Interviewer: A tyrosine on a strand, right beside a loop aspartate, marks this site on a Roadblock/LAMTOR2 domain-containing protein from unclassified Acidobacteriota. The binder is an antibody Fv.

The target sequence is: MRSVLQEVLDRIPGSLGAAVVGLDGIPVEKVSARPGFSIDLASAEAIGVIKRAVASMRDRPAGDLEELSITGKSGLTVLRALGSDYYLCVVVGPDGIPGRARYEAWRAGLQLQEAIG

The starting design is: VH: EVQLVESGGALVQPGRSLRLSCAASGFNLIFYTMHWVRQAPGKGLEWVSGIRPGSIIIGYADSVKGRFTISRDNAKNSLYLQVNSLRAEDTALYYCVKRPRVDRLGKMLPGSSGYWGQGTLVTVSS VL: DIVMTQFPLSLPVTPGEPASISCRSSQSLLNSDGFNYLDWYLQKPGQSPQLLIYLASNRASGVPDRFSGSGSGTDFTLKISRVEAEDVGVYYCMQSLKLPTFGQGTRLEIK

Predicted structure:
């Protein structure tokens, strides 16, 4: 599992960290690309956003939330569902390429979902 | 199928130590909250210690704090309880317990149900 | 620590009749997420405990619908609408809001 997260960081230039995060906002597994970056804080904030997004999608024809991405001037965060109770959180710096981050998160999500069961 | 197999219980003298093990199969232990719960002969259940997903220790019951240590080995998919400075009152059947996973609405996820092992007996006697 | 107190401690019941077991906590078990962190377990004679009810009111998989849980805050109830012979054993409530603690147990017997 940690090796899958490390591969995500290796495949995304400018990545800062990645984690598998539970509904409590606490990472089960995590990797950071830089000692000063807190994937723990990013994970907690991400779960707060996910909960609001899921609530707003209730009764929509598109089905359950699969992915949410937040792009801003300081970088981007990609959040990908791993079933109903875990999420992949990938954080990338301001020079990151959003399409690459979303693709690599999707690819890693397939492997992580199998490991979670 | 889910299995939890406890081992390491024995008859020992006071002051001795044991290492209790719980081998998990049929699921990845790191994604579940796990507990050790003990039951003295003819008595009720007593929570001993627990560990959250990602190896975050929940804590210890006051009766064992400072003497017992919970740990997990992801490579072996196993939970451990190091039980030191054993006393007569530690005599019990020690259960390994898997908690179910639940979604945001509080519903149990399919295939993630809870499970209790059969327990390993620790007897502390002079 | 949160103290869990069960009533009654011994419960003789005639088969086919209802049964009710109460559990009281020394602190509220209602968390900010809206859930009460209270579980019910049954330990049948000679067996390991099994989960009946989780988060106060949800039946675990495979548990018959004659079992129901209710309550919020500090007062919780497990009800069995029609007791059957297989329901004999000791019932425990447990809180997991803080460091988990169990009630003393309620022994249900057929009279």
């Amino acid at each position: 599992m940690r090796s899958v997260l490390q591969e995500v960081l290796d495949r995304i230039p400018g990545s800062l960290g990645a984690a598998v995060v539970g509904l409590d906002g606490i990472p089960v597994e995590k990797v950071s690309a830089r000692p000063g970056f807190s994937i723990d804080l990013a994970s907690a904030e991400a779960i707060g956003v996910i909960k609001r997004a899921v609530a707003s999608m209730r009764d929509r024809p598109a089905g359950d939330l699969e992915e949410l991405s937040i792009t801003g001037k300081s970088g981007l965060t990609v959040l990908r569902a791993l079933g109903s109770d875990y999420y992949l959180c990938v954080v990338v710096g301001p020079d990151g390429i959003p399409g690459r981050a979303r693709y690599e998160a999707w690819r890693a999500g397939l492997q992580l979902q199998e490991a979670i069961g | 199928e889910v299995q939890l197999v406890e081992s390491g219980g024995a008859l020992v003298q006071p002051g001795r130590s044991l290492r209790l093990s719980c081998a998990a199969s049929g699921f990845n232990l790191i994604f579940y909250t796990m507990h050790w719960v003990r039951q003295a002969p003819g008595k009720g259940l007593e929570w001993v210690s627990g560990i959250r997903p990602g190896s975050i220790i929940i804590g210890y019951a006051d009766s064992v704090k400072g003497r017992f240590t919970i740990s997990r080995d992801n490579a072996k998919n196993s939970l451990y309880l190091q039980v030191n400075s054993l006393r007569a009152e530690d005599t019990a059947l020690y259960y390994c317990v898997k908690r179910p996973r639940v979604d945001r609405l509080g519903k149990m996820l399919p295939g993630s149900s809870g499970y209790w092992g059969q327990g390993t007996l620790v007897t502390v006697s002079s | 620590d949160i103290v869990m107190t069960q009533f009654p401690l011994s419960l003789p019941v005639t088969p086919g009749e209802p049964a009710s077991i109460s559990c009281r906590s020394s602190q509220s078990l209602l968390n900010s997420d809206g859930f009460n962190y209270l579980d019910w377990y049954l330990q049948k004679p000679g067996q390991s405990p099994q989960l009946l009810i989780y988060l106060a009111s949800n039946r675990a998989s495979g548990v018959p619908d004659r079992f129901s849980g209710s309550g919020s805050g500090t007062d919780f109830t497990l009800k069995i609408s029609r007791v059957e012979a297989e329901d004999v054993g000791v019932y425990y409530c447990m809180q997991s809001l803080k460091l988990p603690t169990f009630g003393q147990g309620t022994r249900l017997e057929i009279k």

How should we read the results?

Designer: Every structure and outcome here is a computed prediction, plausible but untested by experiment. H: and L: mark the binder's heavy and light chains, numbered sequentially, and target residues have no prefix.

Interviewer: H:Gly54 in CDR-H2 grazes Pro27 and Val28, while H:Arg101 in CDR-H3 forms a salt bridge with Asp85 and rests on Tyr86. How do H:G54L and H:R101S together affect affinity?

Designer: Predicted affinity drops sharply, and no reliable binding pose emerges. Serine cannot keep the salt bridge, and leucine may crowd the space around the glycine, so either could be responsible.

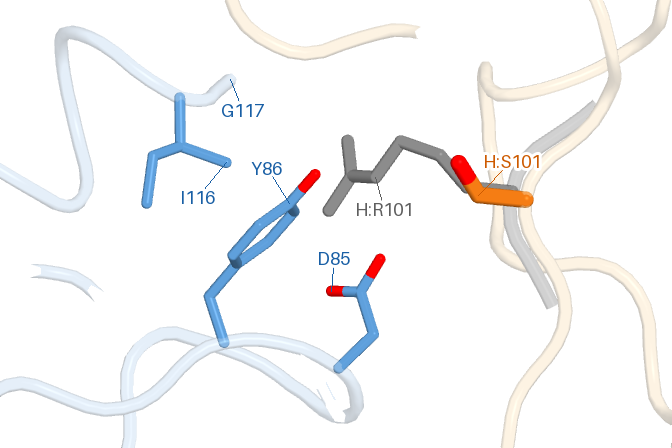
H:R101S overlaid on the parent's pose near Asp85 and Tyr86, with the old side chain gray, the new one orange and target residues blue. Each close-up shows one of several predicted models, with close polar atoms joined by dashes; the text follows the consensus of the predictions, so the two can differ.

Interviewer: H:Arg104 in CDR-H3 leans on Val54, in a target helix. Is the H:R104L design a weaker or stronger partner?

Designer: Stronger, the prediction suggests. Leucine keeps Val54 and adds Leu23 and Lys51, while H:Arg101 settles against Asp85 and H:Asp103 against Ser84. This largely nonpolar patch probably suits a compact hydrocarbon better than a charged group. The design becomes the parent sequence.

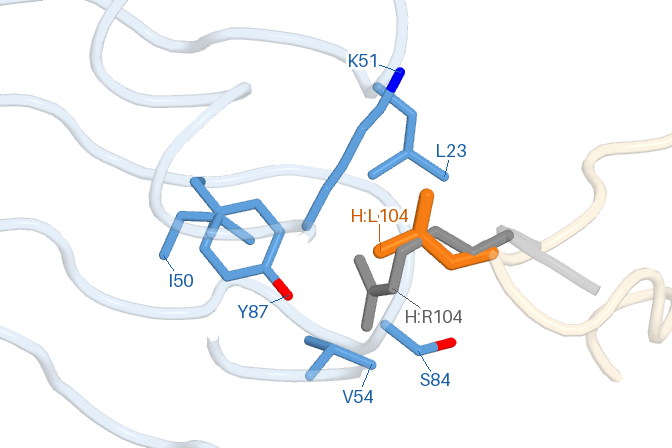
H:R104L with Leu23, Lys51, Val54 and Ser84.

Interviewer: In CDR-H1, H:Phe31 sits among Met1, Val28, Tyr86 and Ile116, with its backbone hydrogen-bonded to Tyr86. H:Tyr32 only brushes Tyr86. Is H:F31Y with H:Y32F an upgrade?

Designer: No, a large predicted downgrade, with no dependable pose. A new hydroxyl at H:31 may be hard to accommodate among those hydrophobic neighbours, though this pair alone cannot separate the substitutions.

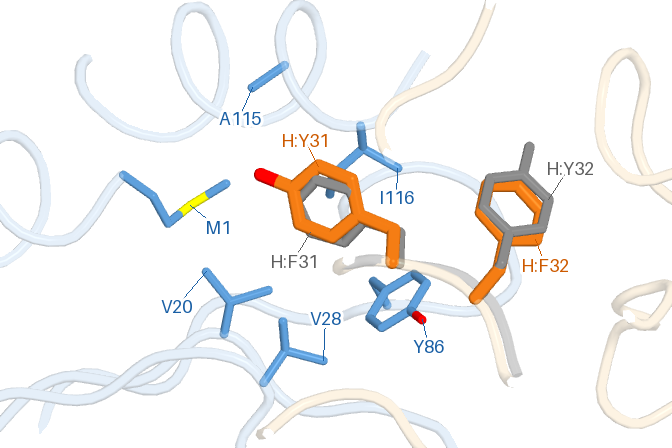
H:F31Y and H:Y32F overlaid on the parent's pose near Met1, Val28, Tyr86 and Ile116.

Interviewer: H:Pro53 in CDR-H2 lightly touches Val28 and Tyr86, and H:Asp103 lies against Ser84. Is it fair to say that H:P53Y with H:D103S outperforms the parent sequence?

Designer: No, it is predicted to underperform. The tyrosine contacts Gly22, Asp24, Ile26, Val28 and Tyr86, and hydrogen-bonds to Asp24 and the backbones of Leu23 and Asp24. H:Leu105 also gains Val54. However, the serine only skims Leu23 and Ser84, and H:Arg101 loses a hydrogen bond to the Ile116 backbone. Those losses, or strain from replacing proline, may outweigh the added contacts.

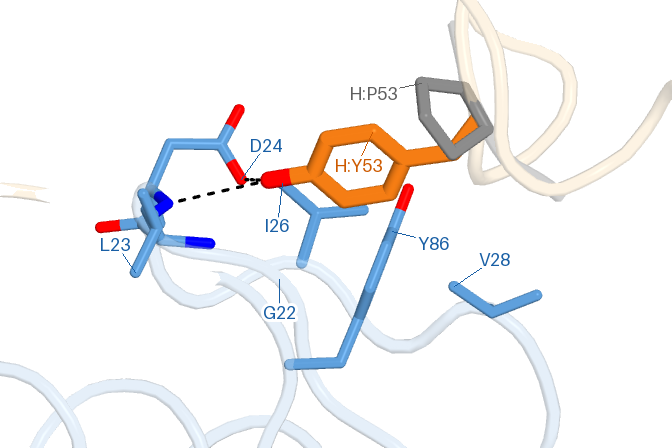
H:P53Y with Gly22, Leu23, Asp24, Ile26, Val28 and Tyr86.

Interviewer: H:Arg52 in CDR-H2 makes only glancing contact with Asp24 and Ile26. Weaker or stronger with H:R52N?

Designer: Much weaker as modelled, and the binder cannot be placed with confidence. Such faint contacts don't explain that. Arginine might support the loop's shape or attract Asp24 from a distance.

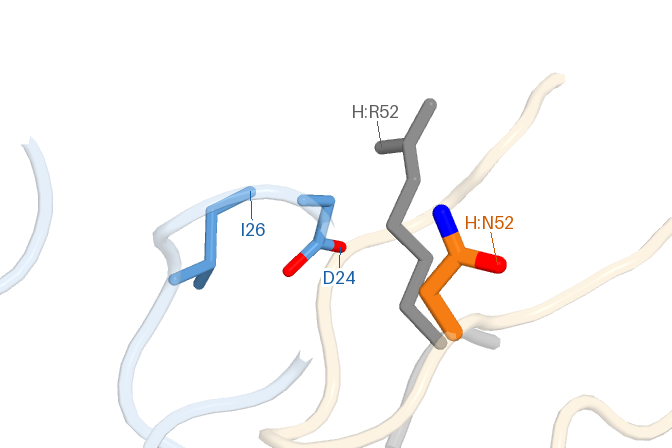
H:R52N with Asp24 and Ile26.

Interviewer: H:Phe31 occupies its hydrophobic cluster, and H:Arg101 engages Asp85, Tyr86 and the Ile116 backbone. What do H:F31I and H:R101H do to affinity?

Designer: Computed affinity falls steeply, leaving no trustworthy pose. Isoleucine lacks the broad ring, and histidine is shorter than arginine and mostly neutral, so both contacts around Tyr86 may suffer.

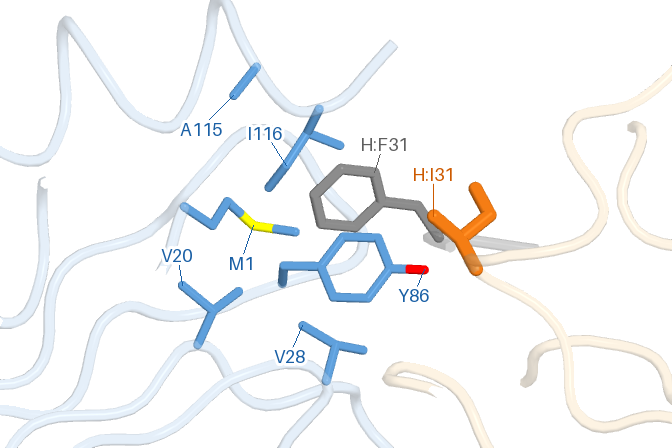
H:F31I with Met1, Val28, Tyr86 and Ile116.

Interviewer: H:Tyr32 grazes Tyr86, and H:Leu109 in CDR-H3 rests against Asp85. Do H:Y32F and H:L109V make a weaker or stronger partner?

Designer: Stronger, by prediction. Phenylalanine still grazes Tyr86 and valine still meets Asp85, so the contacts leave the gain unexplained. The smaller, beta-branched valine might steady the loop, but neither substitution is isolated here. Both join H:R104L in the parent sequence.

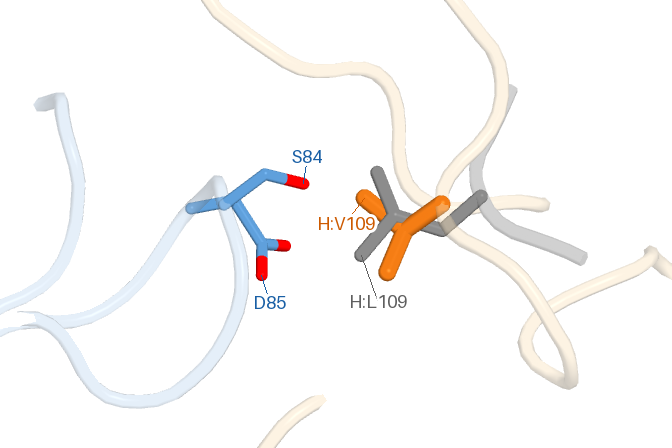
H:L109V with Ser84 and Asp85.

Interviewer: H:Phe31 still touches Met1, Val28, Tyr86 and Ile116. Is H:F31I alone an upgrade?

Designer: No, a severe downgrade in the model. Isoleucine keeps the backbone hydrogen bond and its contacts with Tyr86 and Ile116, but loses Met1 and Val28. Being hydrophobic is apparently insufficient without the ring's reach across the cluster.

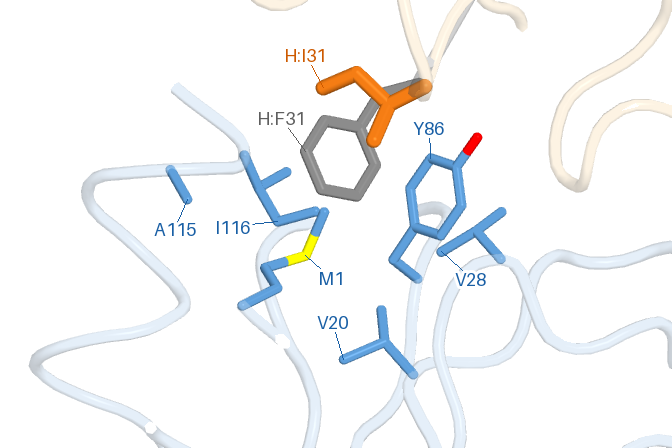
H:F31I among Met1, Val20, Val28, Tyr86 and Ile116.

Interviewer: H:Arg52 skims Asp24 and Ile26, as H:Gly54 does Pro27 and Val28. Does the design with H:R52Y and H:G54L outperform the parent sequence?

Designer: No, it is expected to fall far short, and it has no convincing pose. Losing arginine may hurt as it did with asparagine, and leucine may restrict a backbone that needs glycine's freedom. Their shares cannot be separated.

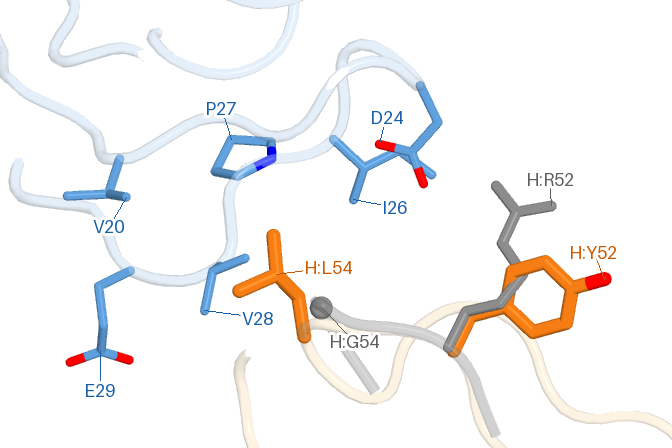
H:R52Y and H:G54L overlaid on the parent's pose near Asp24, Ile26, Pro27 and Val28.

Interviewer: H:Ile56 in CDR-H2 presses against Ile26, and H:Val109 against Asp85. Weaker or stronger with H:I56E and H:V109G?

Designer: Far weaker, as predicted. Neither new residue keeps a lasting contact with the target. Glutamate brings charge to a hydrophobic contact and glycine removes a side chain altogether, so both plausibly contribute.

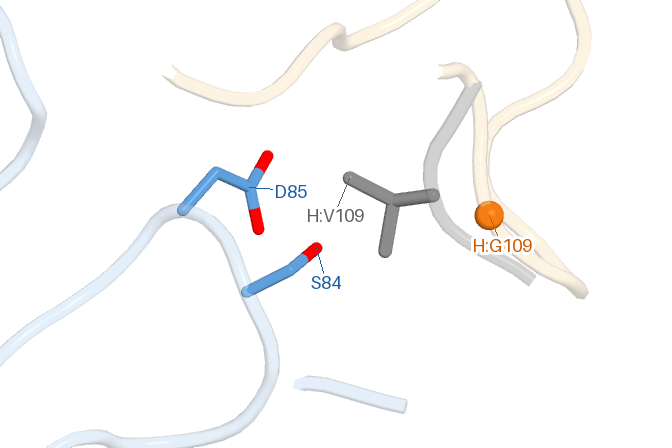
H:V109G with Ser84 and Asp85.

Interviewer: H:Phe31 and H:Arg101 both lie against Tyr86, and the arginine pairs with Asp85. How does affinity respond to H:F31R with H:R101T?

Designer: Expected affinity decreases greatly, with no well-defined pose. The likely costs are a charge in the hydrophobic cluster and the loss of the salt bridge, in unknown proportions.

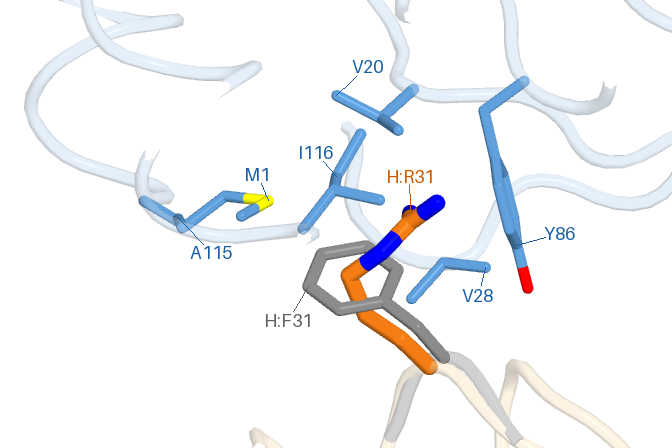
H:F31R overlaid on the parent's pose near Met1, Val28, Tyr86 and Ile116.

Interviewer: H:Phe32 has only marginal contact with Tyr86. Does reverting it with H:F32Y give a weaker or stronger partner?

Designer: Apparently neither, in the prediction. Tyrosine touches Tyr86 just as lightly, so the hydroxyl seems to matter little here. That points to H:L109V as the source of the earlier paired gain, and to H:F31Y as the likely problem in its pair. The parent sequence keeps H:Phe32.

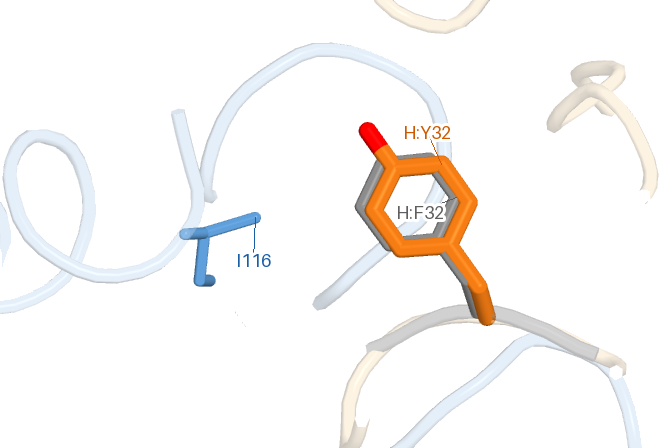
H:F32Y with Ile116.

Interviewer: L:Tyr37 in CDR-L1 has no consistent contact with the target. Is L:Y37L an upgrade?

Designer: No, more of a predicted sidegrade. Leucine also stays off the target. L:Asp33 gains a salt bridge with Lys51, but it brings no evident benefit, perhaps because water competes for those charges. The substitution is not carried forward.

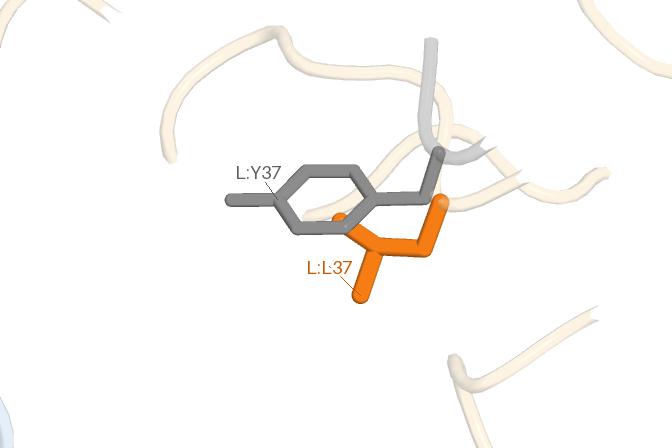
L:Y37L, with no target residue near enough to draw.

Interviewer: H:Phe31 spans Met1, Val28, Tyr86 and Ile116. Would you say the H:F31P design outperforms the parent sequence?

Designer: No, its modelled binding is weaker. Like isoleucine, proline retains Tyr86, Ile116 and the backbone hydrogen bond but gives up Met1 and Val28, which is probably the cost. H:Pro53 now rests on Val28, which may be why the loss is milder than with isoleucine.

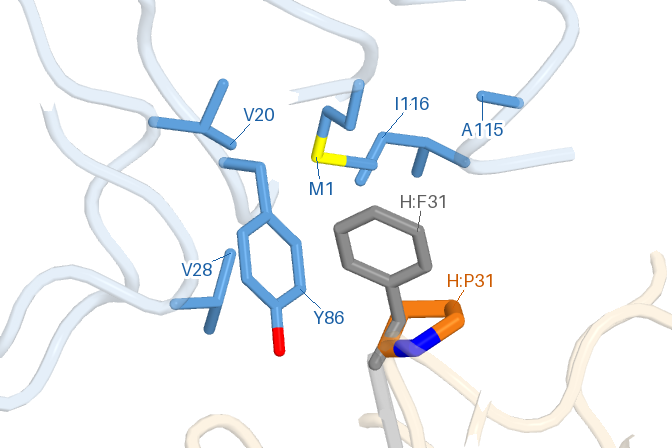
H:F31P with Met1, Val28, Tyr86 and Ile116.

Interviewer: Which design comes out best overall?

Designer: The one carrying H:Y32F, H:R104L and H:L109V. It is predicted to bind far better than the starting design, with moderate confidence in the modelled interface.

Its sequence is: VH: EVQLVESGGALVQPGRSLRLSCAASGFNLIFFTMHWVRQAPGKGLEWVSGIRPGSIIIGYADSVKGRFTISRDNAKNSLYLQVNSLRAEDTALYYCVKRPRVDLLGKMVPGSSGYWGQGTLVTVSS VL: DIVMTQFPLSLPVTPGEPASISCRSSQSLLNSDGFNYLDWYLQKPGQSPQLLIYLASNRASGVPDRFSGSGSGTDFTLKISRVEAEDVGVYYCMQSLKLPTFGQGTRLEIK

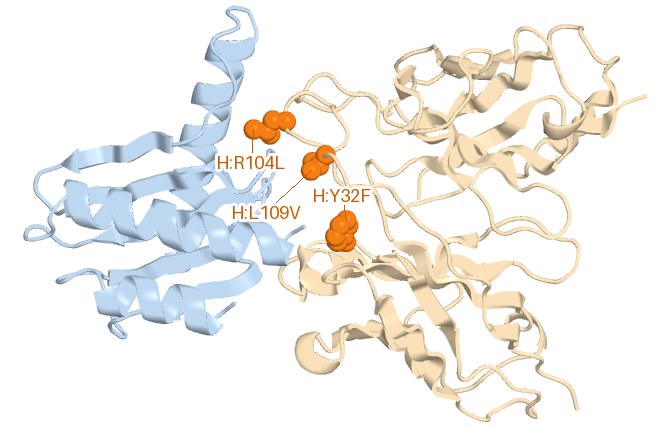
The whole final complex, with the target pale blue, the binder pale orange and the side chains that differ from the start as orange spheres.

Interviewer: So what does this target want from a binder?

Designer: The predictions favor a heavy-chain interface built around Tyr86. At H:31 they favor phenylalanine, whose ring reaches Met1 and Val28 as well as Tyr86 and Ile116. At H:101 they support a long, positive side chain paired with Asp85, although arginine is only ever replaced alongside another substitution. At H:104, leucine suits the patch of Leu23, Lys51 and Val54 better than arginine, and at H:109 a compact valine appears to fit against Asp85.

Around these, H:Ile30, H:Ile56 and H:Leu105 make hydrophobic contacts with Val28, Ile26 and Val54 respectively. H:Asn28 hydrogen-bonds to the Ala115 backbone, and H:Asp103 meets Ser84. H:32 accepts phenylalanine or tyrosine, and L:37 accepts tyrosine or leucine.

The predictions argue against shrinking H:Phe31 or replacing H:Arg52, despite the latter's light contact. Less certainly, because the evidence comes from pairs, they also disfavor polarity or charge at H:31, bulk at H:53 or H:54, an acid at H:56 and glycine at H:109.